Researcher: The target is a 4Fe-4S ferredoxin-type domain-containing protein from Pseudomonadota.

Target sequence: MGIRLELGMTQNERDRKICEDYWAYDNKSGFIGHIKSLCKQYKLSSYILFETIAGCYACLDDVLCEYCGTACPVEVPADILHMRSKISWSCTVCENALWREHNINK

Starting minibinder: QELQEAFNIAREAFSPYLRSGTRDDEQIALRFARRLAARAVRLAHRVSRRLVREVARFLLRVERHFRGKPGVTFTVPPEIAAYAN

Predicted complex (target, then binder):
């Protein structure tokens, strides 16, 4: 039921902790306040914080592509509730493949 | 839903920047305004016109705020700006 984090090749355990704290947003406080709190805690500019977050792949293990079963990627914590509310989801790779197959057969 | 959430975040980011004026708050506000603009372009045909109009009006206010400010560019996509009327 959780979110899965995969560090980039150049990221260390400090980067993992920053990302874990970013994704641990509980929706009780404002999201922007959460971001600013992280910048303060880790003594980072917002630019560096978002570079760190972008370097760590995040996905939902419980939201799978209906065609290939790949886990749904997420960008901000609000995506979690949004994607879990959907009846089904299909990933970009599968949608592109289906579109290509349709157009090739024309 | 997706556009409304992006709109809520962008407004949340802009308010502290207007109070503080700091460079860090500016960068956060711009990041989420740009994200909102990109989502608006993708989703405008799939959501209510009222919501798109509110988003367009907000983005135009952001554009006006940064007009002429050195080192910062923010331009509302023309197809979204048209919804503000």
């Amino acid at each position: 039921m959780g979110i899965r984090l995969e560090l980039g090749m150049t990221q260390n355990e400090r980067d993992r902790k920053i990302c874990e704290d970013y994704w641990a947003y509980d929706n009780k406080s404002g999201f922007i306040g959460h971001i600013k709190s992280l910048c303060k805690q880790y003594k980072l500019s917002s630019y560096i914080l978002f570079e760190t977050i972008a370097g760590c792949y995040a996905c939902l293990d419980d939201v799978l592509c209906e065609y290939c079963g790949t886990a749904c990627p997420v960008e901000v914590p609000a995506d979690i509730l949004h994607m879990r509310s959907k009846i089904s989801w299909s990933c970009t790779v599968c949608e592109n493949a289906l579109w290509r197959e349709h157009n090739i057969n024309k | 839903q997706e556009l409304q959430e992006a709109f809520n975040i962008a407004r949340e980011a802009f308010s502290p920047y207007l109070r503080s004026g700091t460079r860090d708050d500016e960068q956060i506000a711009l990041r989420f305004a740009r994200r909102l603009a990109a989502r608006a372009v993708r989703l405008a045909h799939r959501v209510s016109r009222r919501l798109v109009r509110e988003v367009a009006r907000f983005l135009l206010r952001v554009e006006r705020h940064f007009r002429g400010k050195p080192g910062v560019t923010f331009t509302v996509p023309p197809e979204i700006a048209a919804y503000a009327n």

Modeller: All the structures and binding outcomes we discuss are computed, and none is a measurement.

Researcher: The first round is Q27->V, in the binder's helix 2. How does it fare?

Modeller: It comes out ahead in the prediction and becomes the parent, the design that subsequent mutations build on. Glutamine only grazes target S46, whereas valine nestles against S46, Y47 and F50. Binder D24 also engages S46 more fully, and binder I28 reaches F50. A compact nonpolar side chain probably suits this aromatic patch.

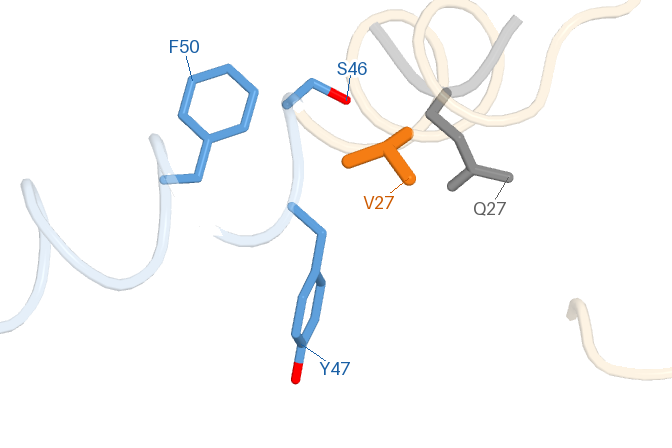
Q27->V beside target S46, Y47 and F50, with the old side chain gray, the new one orange and target residues blue. Here and below, any dashes link polar atoms that lie close in one sampled model; the discussion ignores those that don't recur across predictions.

Researcher: What about E5->S, in helix 1?

Modeller: It is predicted to be beneficial and is kept. Both side chains merely brush target A78, so the contacts don't explain the gain.

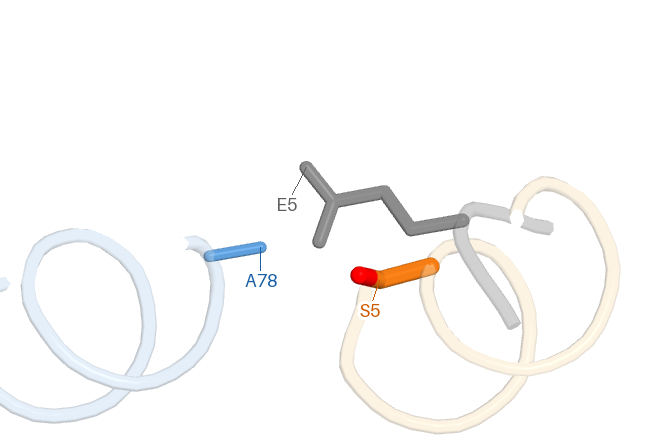
E5->S near target A78.

Researcher: And R35->L, in helix 2?

Modeller: That is expected to enhance affinity, and it carries forward. Arginine forms salt bridges with target E75 and D79 and leans on V76. Leucine simply rests against E75, while binder E2 gains contact with target M83. Exposed salt bridges can be worth little, because pairing charges means shedding water, which may be why these are dispensable.

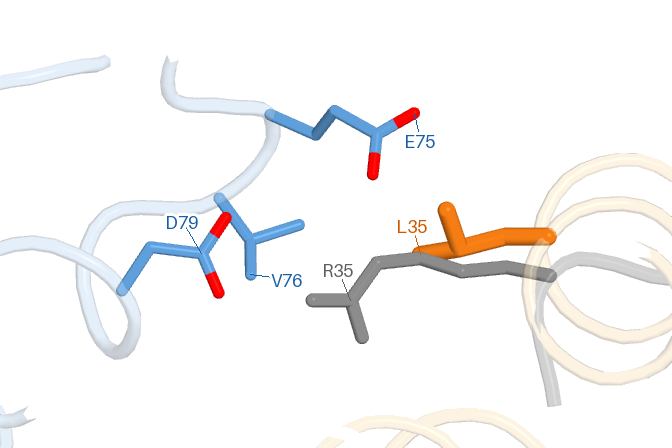
R35->L with target E75, V76 and D79.

Researcher: What does F32->I do, in the same helix?

Modeller: It scores far below the parent, so phenylalanine stays. The ring sits among target F31, I32, I35 and F50, while isoleucine hardly reaches F31. Binder I9, E12 and V27 also lose their packing against target V76, G30 and F50, respectively. Being hydrophobic seems insufficient here without the ring's size and shape.

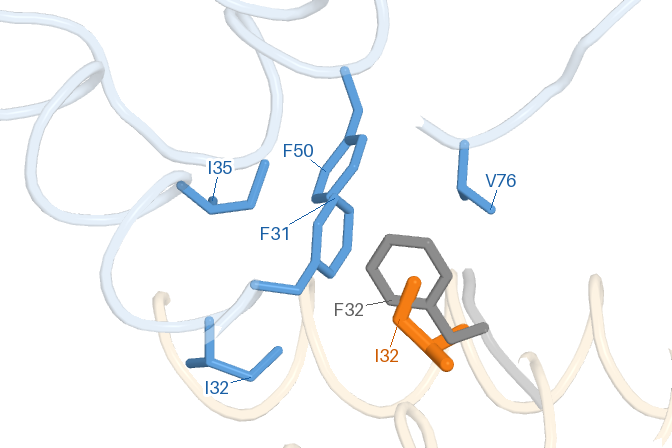
Binder F32->I amid target F31, I32, I35, F50 and V76.

Researcher: How about R39->I, further along helix 2?

Modeller: It is predicted to be strongly deleterious and is dropped. In this parent, arginine pairs with both target E75 and D79. Isoleucine makes no lasting contact, and binder E2 loses target M83. This acidic patch apparently calls for a long, positively charged side chain at position 39.

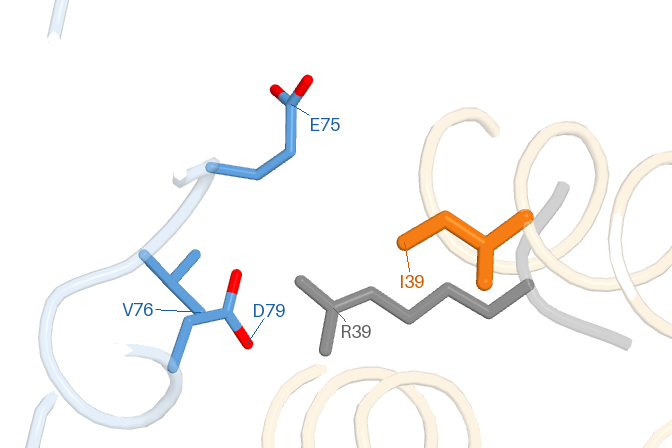
R39->I near target E75, V76 and D79.

Researcher: What happens with Q1->N, at the binder's N-terminus?

Modeller: The prediction is neutral, and the parent is unchanged. Either amide only skims target H82, so shortening the side chain probably has little to disturb.

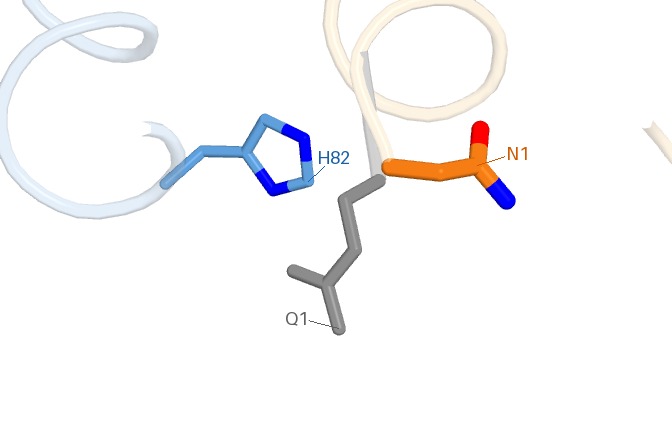
Q1->N beside target H82.

Researcher: And R46->Y, in a binder loop?

Modeller: It scores about level with the parent and isn't adopted. Arginine's salt bridge to target E95 disappears, and tyrosine finds no stable partner. That bridge appears to contribute little.

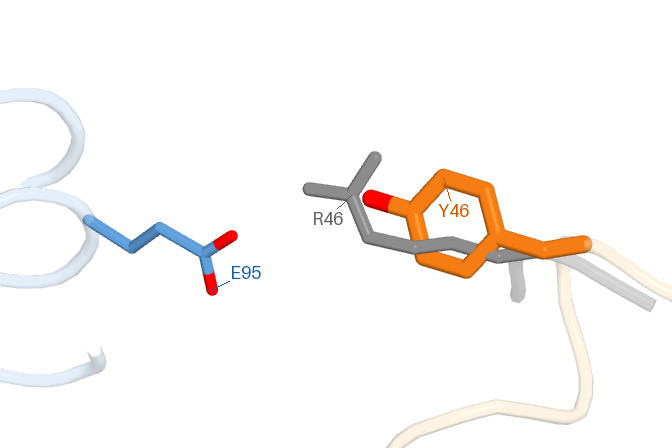
Binder R46->Y with target E95.

Researcher: This round is D24->Y, early in helix 2. What is the result?

Modeller: It comes out behind in the prediction, so aspartate remains. D24 sits against target S46 and hydrogen-bonds to both its side chain and its backbone. Tyrosine holds no consistent contact with the target. A bulky ring presumably cannot reproduce the close polar fit of a short carboxylate.

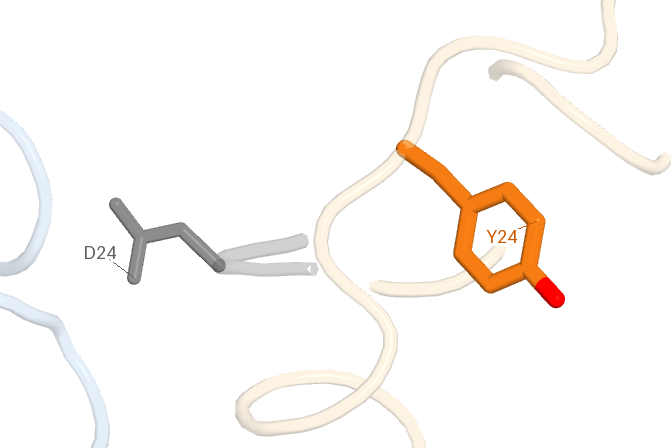
D24->Y, with the old binder laid onto the new pose and no target residue near enough to draw.

Researcher: What about R31->V, mid-helix 2?

Modeller: It is predicted to be harmless, but brings no gain and is left out. Both residues lie against target F50. Binder V27 and I28 lose their contact with that ring, and binder E12 loses target G30. The contacts don't show why those losses are tolerated, but arginine's charge seems unnecessary here.

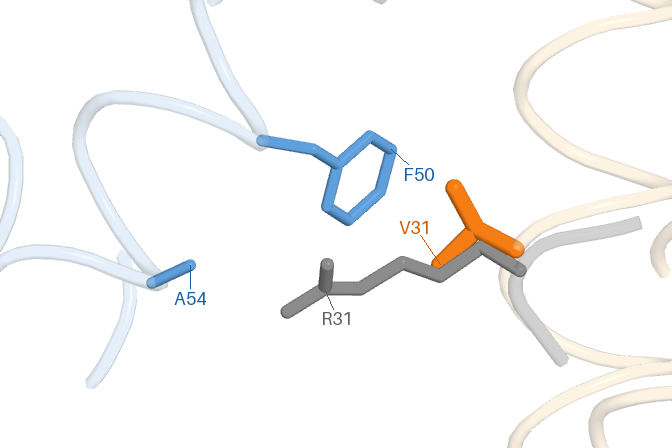
Binder R31->V near target F50 and A54.

Researcher: How does R39->K compare with the parent?

Modeller: It is expected to reduce affinity, and arginine stays. Lysine keeps the salt bridge to target D79 but not the one to E75, and binder E2 again loses target M83. Charge alone looks insufficient: arginine's longer reach and broad guanidinium group probably let it span both acids.

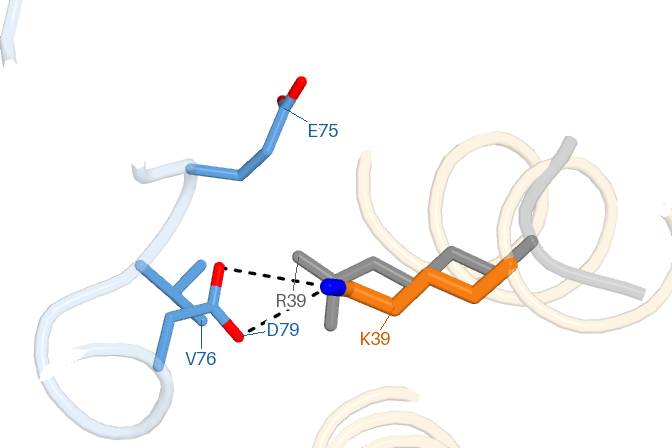
R39->K with target E75, V76 and D79.

Researcher: What comes of Q1->G + S5->I, at the N-terminus and in helix 1?

Modeller: The pair scores above the parent and replaces it. Glycine, like glutamine, only brushes target H82. Serine scarcely meets target A78, whereas isoleucine packs against both A78 and H82. The added nonpolar contact is a plausible reason, but the mutations arrive together, so neither can take the credit alone.

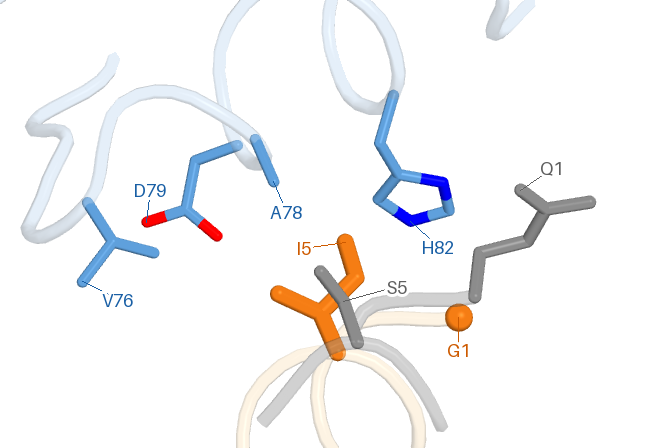
Q1->G + S5->I near target V76, A78, D79 and H82.

Researcher: And D25->W, in helix 2?

Modeller: It is predicted to be very harmful and is discarded. Aspartate forms a salt bridge with target K36. With tryptophan, the binder cannot be placed reliably, so its contacts are unknown. Lost charge pairing, added bulk or both could be responsible.

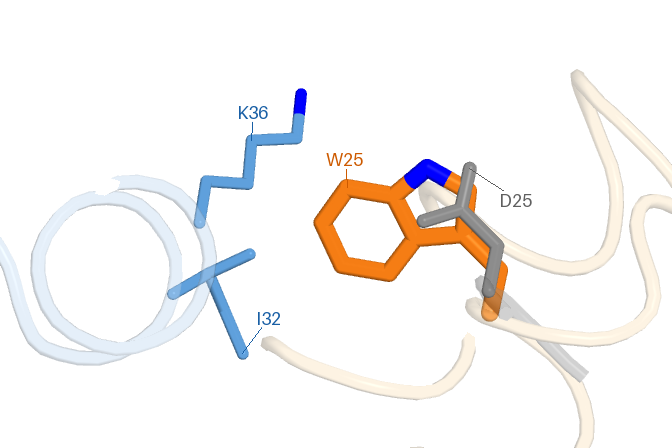
D25->W with target I32 and K36.

Researcher: Back at position 35, what does L35->Y do?

Modeller: It comes out far behind in the prediction, so leucine is retained. Tyrosine still meets target E75 and adds V76, so the contacts alone don't account for the drop. The rigid ring may fit poorly where leucine or a flexible arginine can settle.

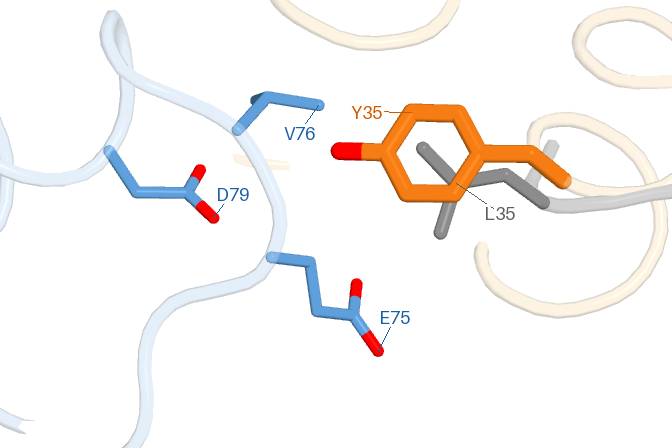
L35->Y beside target E75, V76 and D79.

Researcher: How does F32->D fare?

Modeller: It is expected to reduce affinity sharply and isn't kept. Phenylalanine nests among target F31, I32, I35 and F50, but the aspartate variant has no dependable binding arrangement. A small charged group is probably a poor match for that hydrophobic cluster and, like isoleucine, cannot fill the ring's space.

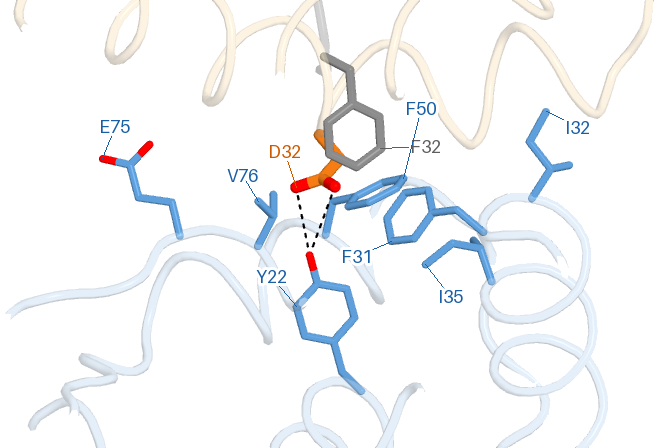
Binder F32->D with surrounding target residues, including F31, I32, I35 and F50.

Researcher: What about R39->I on the current parent, which carries G1 and I5?

Modeller: It again scores far below the parent and is set aside. The salt bridges to target E75 and D79 vanish with nothing in their place, as does binder E2's contact with target M83. The altered N-terminal region doesn't appear to lessen the need for arginine.

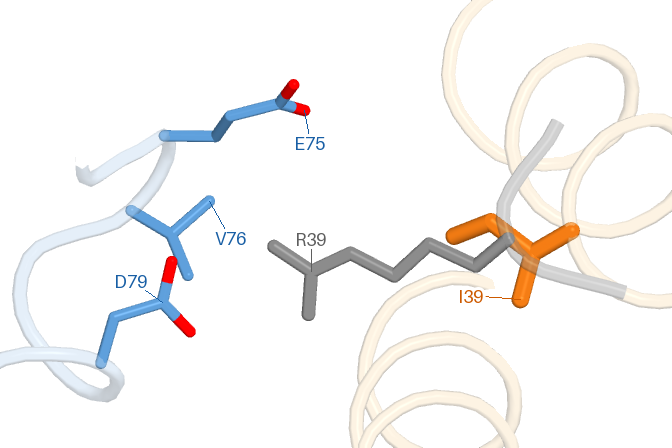
R39->I alongside target E75, V76 and D79.

Researcher: And E12->D, in helix 1?

Modeller: It is predicted to be neutral, so the parent stands. Glutamate lies along target G30, F31 and I32 and hydrogen-bonds to the backbone of F31 and I32. Aspartate, one carbon shorter, only grazes I32. Why so much lost contact costs so little is unclear.

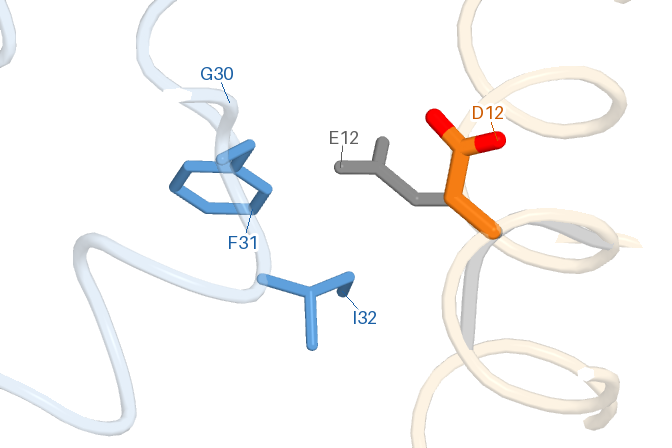
E12->D near target G30, F31 and I32.

Researcher: Which design is best overall?

Modeller: The one carrying Q1->G + E5->I + Q27->V + R35->L relative to the start. It comes out far ahead of the starting design in the prediction, with a confidently modelled interface.

Its sequence: GELQIAFNIAREAFSPYLRSGTRDDEVIALRFARLLAARAVRLAHRVSRRLVREVARFLLRVERHFRGKPGVTFTVPPEIAAYAN

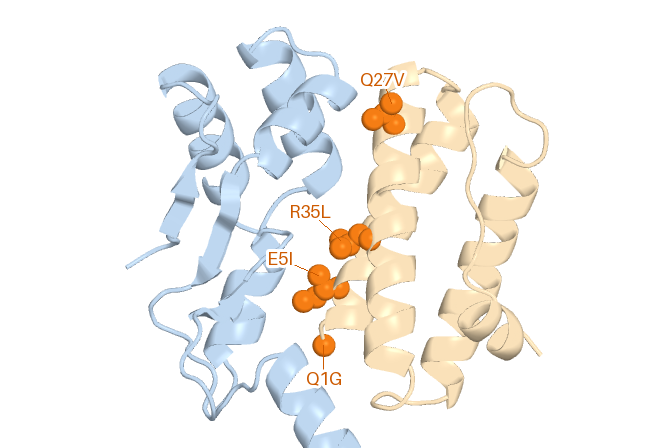
The whole final complex, with the target pale blue, the binder pale orange and side chains that differ from the start as orange spheres.

Researcher: So what does this target want from a binder?

Modeller: The predictions favor an interface carried mainly by helix 2. They prefer phenylalanine at binder position 32 for the target's hydrophobic cluster, and arginine at 39 to span target E75 and D79. Aspartates suit binder 24 and 25, facing target S46 and K36. Valine is favored at 27, against target Y47 and F50, and leucine at 35. Isoleucine at 5, beside target A78 and H82, is favored together with glycine at 1.

Binder positions 12, 31 and 46 tolerate the one substitution tried at each. The predictions argue against bulky aromatics at 24, 25 and 35, smaller or charged replacements at 32, and giving up arginine at 39, even for lysine.